# Design review: a minibinder against an Lrp/AsnC family regulator

The target is an Lrp/AsnC family transcriptional regulator from Microbacteriaceae.

Target sequence: MAALVGAVERPHEPITLDETDMALLRALAGDSRLSQRALAREVNMSAPAVAERLARLERLGVIKHYGIEVDWDRLGFDVVVYMPITLEAGGDLEPTIAAFRQIPELEELTVITGQYDLLARFRLSNHGHLRELLLDRLWQIPNVLRIETMLSLGNLIPTTYTARILGATPGLAEPAAE

Starting binder sequence: GLTPAERKALKESLVDELMATLKEDVGQFLEDLRTSGDQRAVIAKFQAQMRQFNEDEQEVMDRFRN

Predicted starting complex, target first:
Amino acid sequence: MAALVGAVERPHEPITLDETDMALLRALAGDSRLSQRALAREVNMSAPAVAERLARLERLGVIKHYGIEVDWDRLGFDVVVYMPITLEAGGDLEPTIAAFRQIPELEELTVITGQYDLLARFRLSNHGHLRELLLDRLWQIPNVLRIETMLSLGNLIPTTYTARILGATPGLAEPAAE
Amino acid sequence: GLTPAERKALKESLVDELMATLKEDVGQFLEDLRTSGDQRAVIAKFQAQMRQFNEDEQEVMDRFRN
């Protein structure tokens, strides 16, 4: 219960960004290896001024971290499986979440609405890997009533969600209508 | 009934059959996609096979729960 409540709690108030902040985010979403000097040229500012703005965006949590995207298909991990999960009524969710957290192949676990309670996404190397996942990991997880296996047949819109949204939404600082 | 070792072996054998069926169905699906002029029918057939897989998977899970 506590884990479910925490997952659905509302985030803090929206942060207002100006056009310069948005331009910096768009530039970094396109190429996060850009130097502060290159960014400064993009937004017509000094490099120290860019550094100050980026530090603020990081402090505010707008920029969470810098990382890489790995093309797992090129590394032989091209089997993606979605598993909707139904939990036993009244079961303690915390041991369940803890067990899922120990599975290295788990890319994401989300609490959802509808006829299922959780949606898991796994990235695997082959269908024999799925055998081991079921036998050695998933069927040992407490309070799981039902697991469905949904093989991904393909990713039709490749993920650059941040770049697409930033490019399509110039006024992110404007509040959404409720 | 079955000893713990026999129960484990039976569970693993049933899962092996599930995986063999899945492997065969995926392979046939991919081949049919490459050769068929009716991709919707190929996908619909595979969706039905996956529904059956999920029913069989759940039956094994329920039988060997714990």

All structures and binding outcomes described here come from computation, and none has been measured.

## 1. Leu22 to Arg

Leu22, in the binder's first helix, rests against the target's His127. Changing it to Arg is predicted to decrease affinity, so the starting design remains the incumbent. The variant cannot be placed reliably on the target. A long, charged side chain may be hard to accommodate where leucine sits.

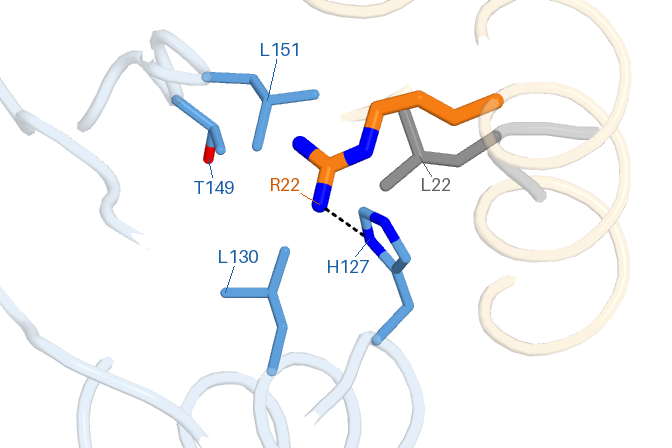
Leu22 to Arg, with the old side chain in gray, the new one in orange, and target residues His127, Leu130, Thr149 and Leu151 in blue. Only one of the repeated predictions is pictured each time, with dashes for its possible hydrogen bonds; the discussion ignores those that don't recur across predictions.

## 2. Glu57 to Val

Glu57, in the binder's second helix, lies against the target's Leu134 and hydrogen-bonds to its Thr149. In the model, Val renders the binder about as sticky as before, and the incumbent stands. Valine only grazes the target's Leu134 and Trp139. Giving up the hydrogen bond seems to cost little, perhaps because a charge also leaves a largely nonpolar patch.

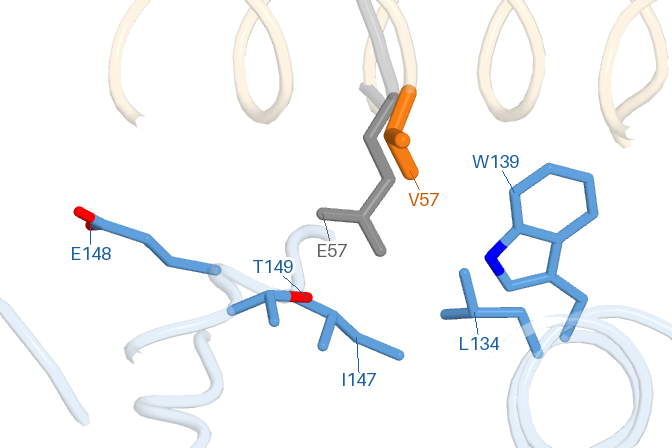
Glu57 to Val, beside target residues Leu134, Trp139 and Thr149.

## 3. Arg34 to Lys

The binder's Arg34, in the first helix, makes no lasting contact with the target. In silico, Lys here should not alter affinity, and the edit is not kept. Lysine also stays clear of the target, so the exchange of one positive residue for another probably matters little.

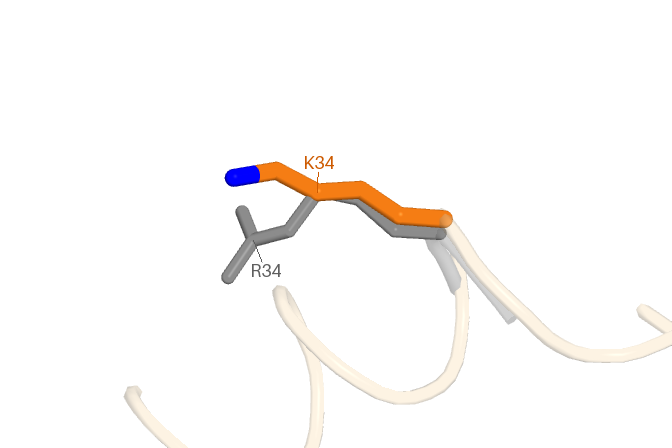
Arg34 to Lys, with no target residue near enough to draw.

## 4. Val15 to Ile and Arg65 to Leu

Val15, in the binder's first helix, touches the target's Leu135 and Trp139, while Arg65, in the binder's terminal loop, hydrogen-bonds to the target backbone at Val144 and Leu145. If Ile and Leu are introduced together, binding is expected to weaken, so neither is kept. No dependable bound structure emerges, and the loss cannot be assigned to either edit alone.

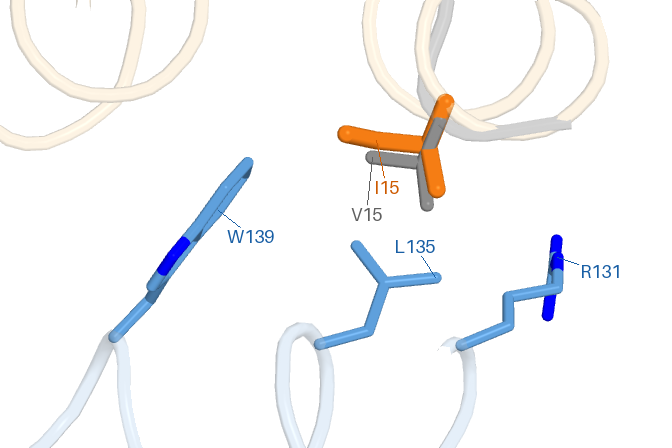
Val15 to Ile, beside target residues Arg131, Leu135 and Trp139.

## 5. Glu12 to Arg and Asp16 to Pro

In the binder's first helix, Glu12 brushes the target's Arg131 and Leu135, and Asp16 forms a salt bridge with that same arginine. The double change decreases predicted affinity and is dropped. The model settles on no clear binding arrangement. Proline could disrupt the helix as well as remove the salt bridge, and the new arginine could repel the target's Arg131, but these effects are not separated.

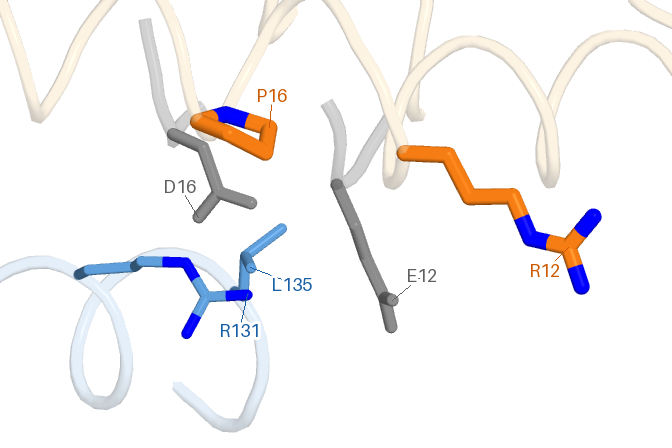
Glu12 to Arg and Asp16 to Pro, with target residues Arg131 and Leu135.

## 6. Glu57 to Met

This variant returns to the binder's Glu57, which contacts the target's Leu134 and hydrogen-bonds to its Thr149. Met renders the modelled binder stickier toward the target, and the variant becomes the incumbent.

Met57 lies against the target's Trp139. Among other shifts, binder Gln58 gains a hydrogen bond to the target backbone at Ile147, while binder Phe53 and Met61 lose some packing. Since valine brings no gain here, being nonpolar appears insufficient. Methionine probably helps because it is also long and flexible enough to reach the tryptophan ring.

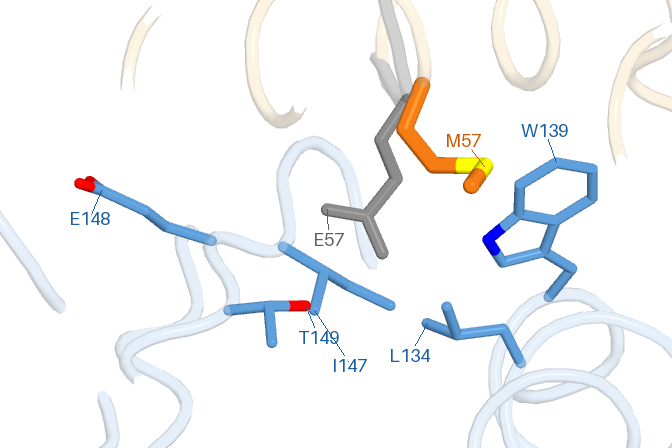
Glu57 to Met, among target residues Leu134, Trp139, Ile147 and Thr149.

## 7. Val60 to Ile

Val60, in the binder's second helix, also touches the target's Trp139. By computation, Ile should leave affinity about where it is, so Val stays. Isoleucine makes the same contact, and its extra carbon apparently finds nothing useful to fill.

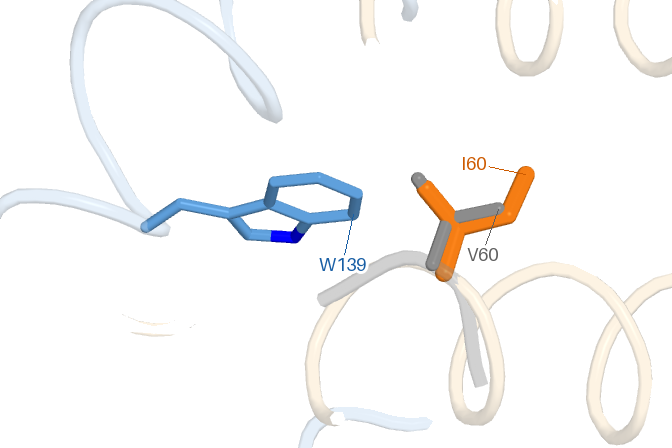
Val60 to Ile, next to the target's Trp139.

## 8. Val26 to His

Val26, in the binder's first helix, sits against the target's His127. If His is introduced here, binding is predicted to improve, and the edit joins Met57 in the incumbent.

His26 keeps the contact with the target's His127, adds a hydrogen bond to it and reaches the target's Leu151. Binder Lys23, Phe46 and Met50 also pick up contacts. Histidine likely suits this partly polar site because its ring offers both a packing surface and a hydrogen-bonding group.

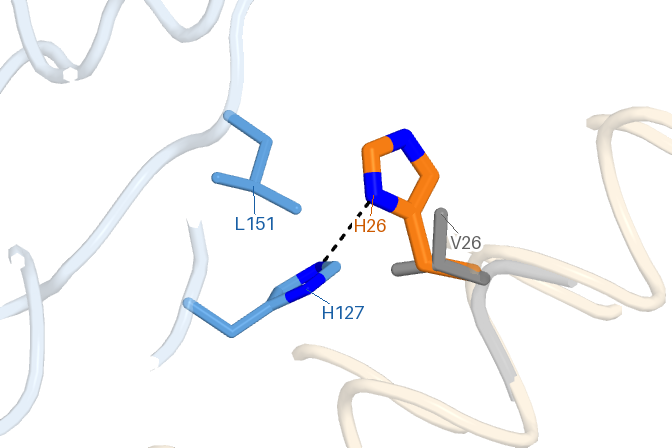
Val26 to His, with target residues His127 and Leu151.

## 9. Phe53 to Trp

In the incumbent, Phe53 of the second helix only skims the target's Thr149. The change to Trp does not appreciably alter computed affinity, and the incumbent is unchanged. The larger ring settles onto the target's Thr149, but binder Met50 loses its contact with that residue, so the two effects may cancel.

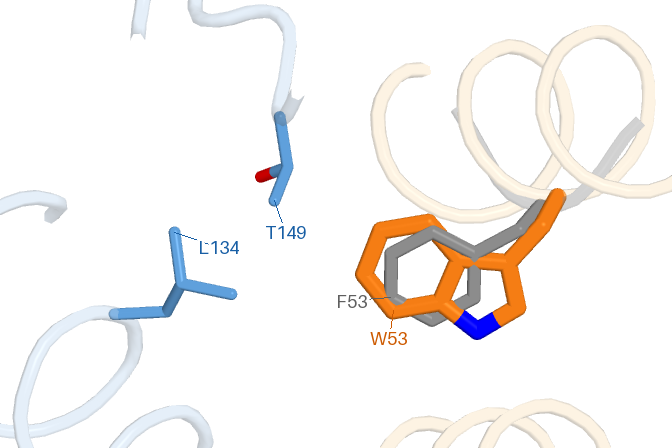
Phe53 to Trp, near target residues Leu134 and Thr149.

## 10. Glu12 to Asp and Asp16 to Thr

The binder's Glu12 lies at the fringe of the target's Arg131 and Leu135, and binder Asp16 pairs its charge with that arginine. Together, the edits render the binder less sticky in the model, and both are discarded.

Asp12 remains peripheral, while Thr16 makes a hydrogen bond to the target's Arg131 in place of the salt bridge. Losing the charge pair is a plausible cause, though neither edit is tested alone.

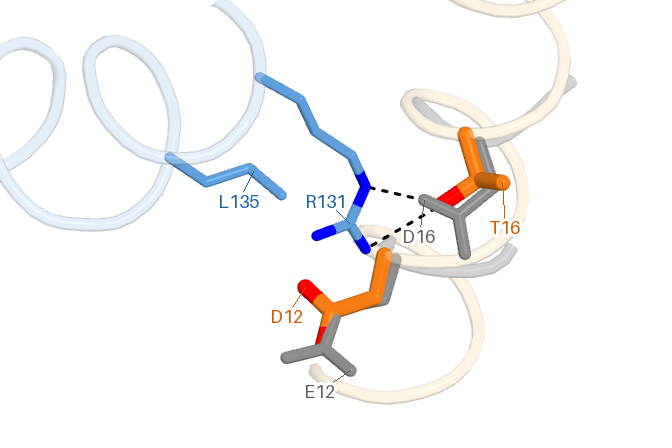
Glu12 to Asp and Asp16 to Thr, beside target residues Arg131 and Leu135.

## 11. Phe53 to Trp and Met61 to Tyr

Both edits fall in the binder's second helix, where Phe53 lightly touches the target's Thr149 and Met61 lies against the target's Trp139 and Val144. In silico, the pair should raise affinity, and both pass into the incumbent.

Trp53 again gains the contact with target Thr149 as binder Met50 loses it. Tyr61 preserves methionine's contacts and adds a hydrogen bond to the target backbone at Val144. Because Trp53 alone makes little difference in variant 9, tyrosine probably supplies the gain, although cooperation between the two is not excluded.

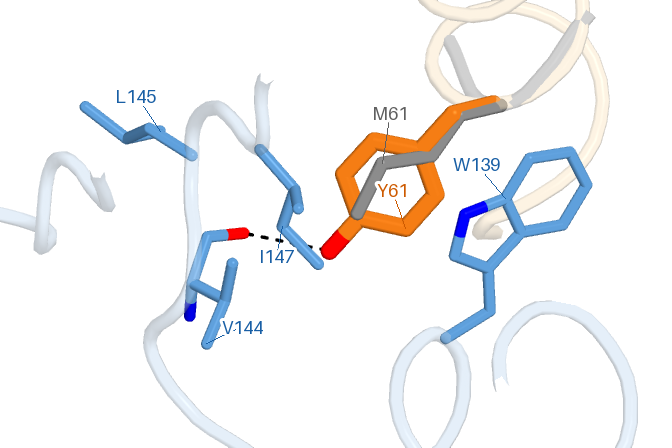
Met61 to Tyr, with target residues Trp139, Val144, Leu145 and Ile147.

## 12. Val15 to Phe

The binder's Val15 nestles against the target's Leu135 and Trp139. If Phe replaces it, binding is expected to weaken, so Val is retained.

The ring touches more of the target, adding Arg131 and Leu134, but binder Lys11 loses contact with target Leu135 and binder Met19 with target His127. The extra bulk may keep the first helix from seating as closely.

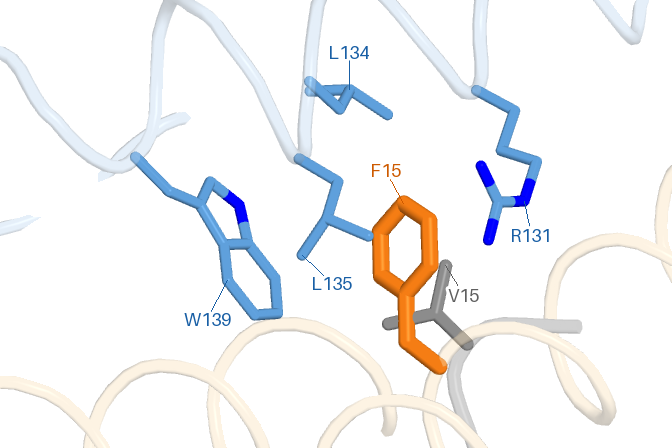
Val15 to Phe, among target residues Arg131, Leu134, Leu135 and Trp139.

## 13. Asn54 to Leu

Asn54, in the binder's second helix, lies along a target strand at Glu148 and Thr149 and hydrogen-bonds to the backbone of the latter. The change to Leu sharply decreases predicted affinity and is rejected.

Leucine touches both residues but cannot make the hydrogen bond, and binder Met50 loses contact with target Leu151. With side chains so similar in size, the likely problem is a polar backbone group left without its partner.

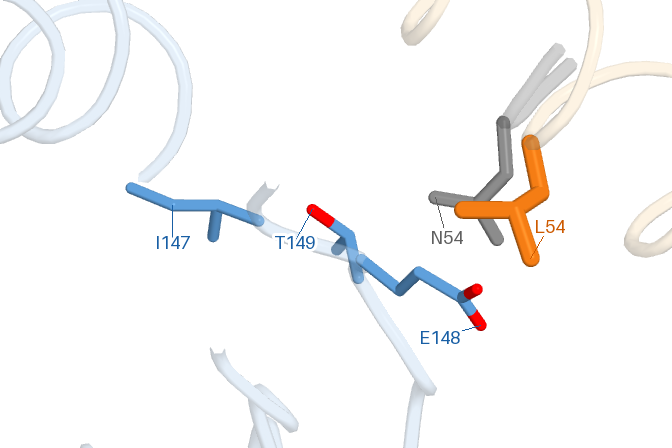
Asn54 to Leu, alongside target residues Ile147, Glu148 and Thr149.

## 14. Phe46 to Val

Phe46, in the binder's second helix, contacts the target's Leu151 and Leu153. Val leaves the modelled binder neither clearly more nor less sticky, and Phe stays.

Of those two leucines, valine reaches only Leu153. However, binder Leu22 now meets target Leu151, and binder Leu30 and Leu33 meet target Leu153, which may compensate for the missing ring.

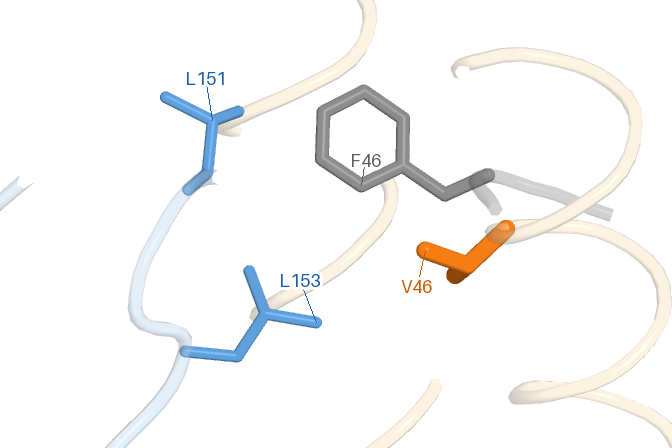
Phe46 to Val, with target residues Leu151 and Leu153.

## 15. Tyr61 to Val

The binder's Tyr61 rests on the target's Trp139 and Val144 and hydrogen-bonds to the latter's backbone. In silico, Val should lower affinity greatly, so the incumbent keeps Tyr.

Valine retains only the contact with target Trp139, and binder Lys11 comes away from target Leu135. This supports the reading of variant 11, that tyrosine's reach and hydroxyl group are what suit it to the site.

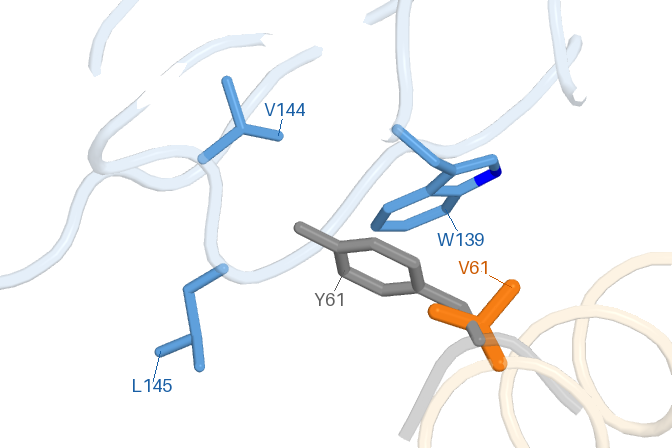
Tyr61 to Val, near target residues Trp139, Val144 and Leu145.

## 16. Phe29 to Thr

Phe29, in the binder's first helix, leans on Leu153 in a target loop. If Thr is introduced, binding is predicted to improve, and this variant becomes the incumbent.

Thr29 still touches target Leu153, now joined by binder Ile43, and binder Leu22 reaches target Leu151. Meanwhile, binder Met50 loses target Leu151, and binder Gln58 loses its bond to the target backbone at Ile147. A smaller residue may let its neighbors close in, but these mixed changes do not clearly explain the gain.

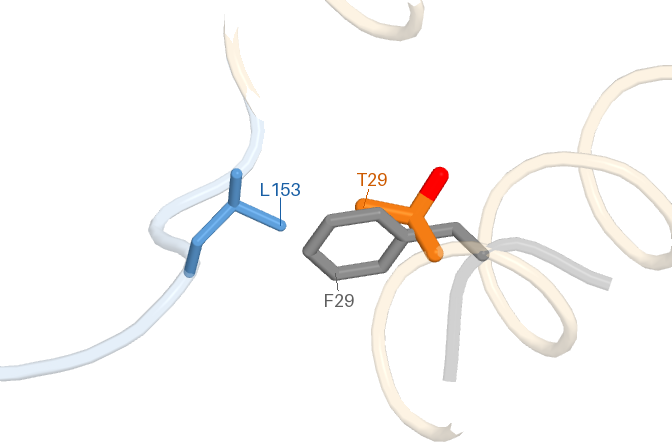
Phe29 to Thr, next to the target's Leu153.

## 17. Arg65 to Ile

In the incumbent's terminal loop, Arg65 forms a salt bridge with the target's Glu88 and a hydrogen bond to its backbone at Val144. The change to Ile leaves predicted affinity essentially unaltered and is not kept.

Isoleucine exchanges those polar interactions for contact with the target's Trp139, and binder Asn54 loses its packing against target Thr149. Either the new contact offsets the losses, or arginine's bonds contribute little so near the chain end.

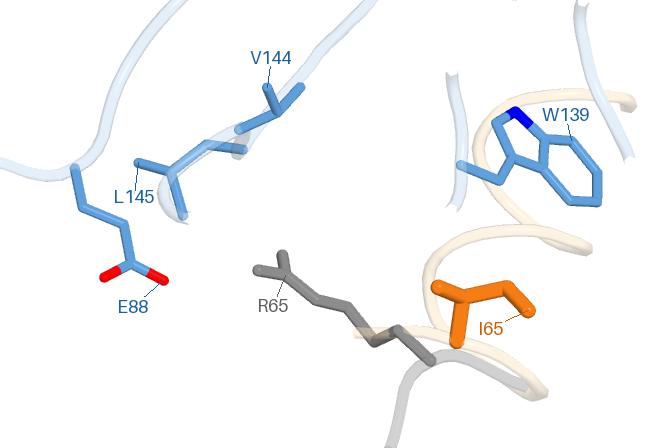
Arg65 to Ile, with target residues Glu88, Trp139, Val144 and Leu145.

## The final incumbent

The best design of the series is variant 16, which is predicted to bind far better than the start. It carries Val26 to His, Phe29 to Thr, Phe53 to Trp, Glu57 to Met and Met61 to Tyr.

Final binder sequence: GLTPAERKALKESLVDELMATLKEDHGQTLEDLRTSGDQRAVIAKFQAQMRQWNEDMQEVYDRFRN

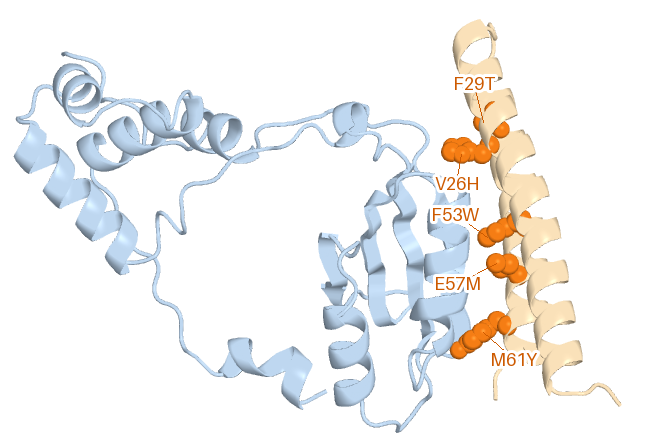
The whole final complex, with the target in pale blue, the binder in pale orange and the side chains that differ from the start as orange spheres.

## What this target wants from a binder

The predictions most strongly favor Asn at binder position 54 and Tyr at 61, which hydrogen-bond to the target backbone at Thr149 and Val144. The nonpolar replacements tried at these positions cause the largest predicted losses.

Around the target's Leu135 and Trp139, they favor nonpolar side chains of matched size: a compact Val at binder position 15, a long Met at 57, and either Val or Ile at 60. Near the target's His127 and Leu151, they favor Leu at binder position 22 and, at 26, a His that both packs and hydrogen-bonds. Beside the target's Leu153, large rings appear unnecessary, since Thr outperforms Phe at binder position 29 and Val roughly matches it at 46. Asp at binder position 16 looks worth keeping opposite the target's Arg131, though that evidence comes only from paired edits.

Binder positions 34, 53 and 65 tolerate the single edits tried. The predictions argue against Arg at 22, a bulky ring at 15, probably proline within the first helix, and above all giving up the hydrogen bonds that positions 54 and 61 make to the target backbone.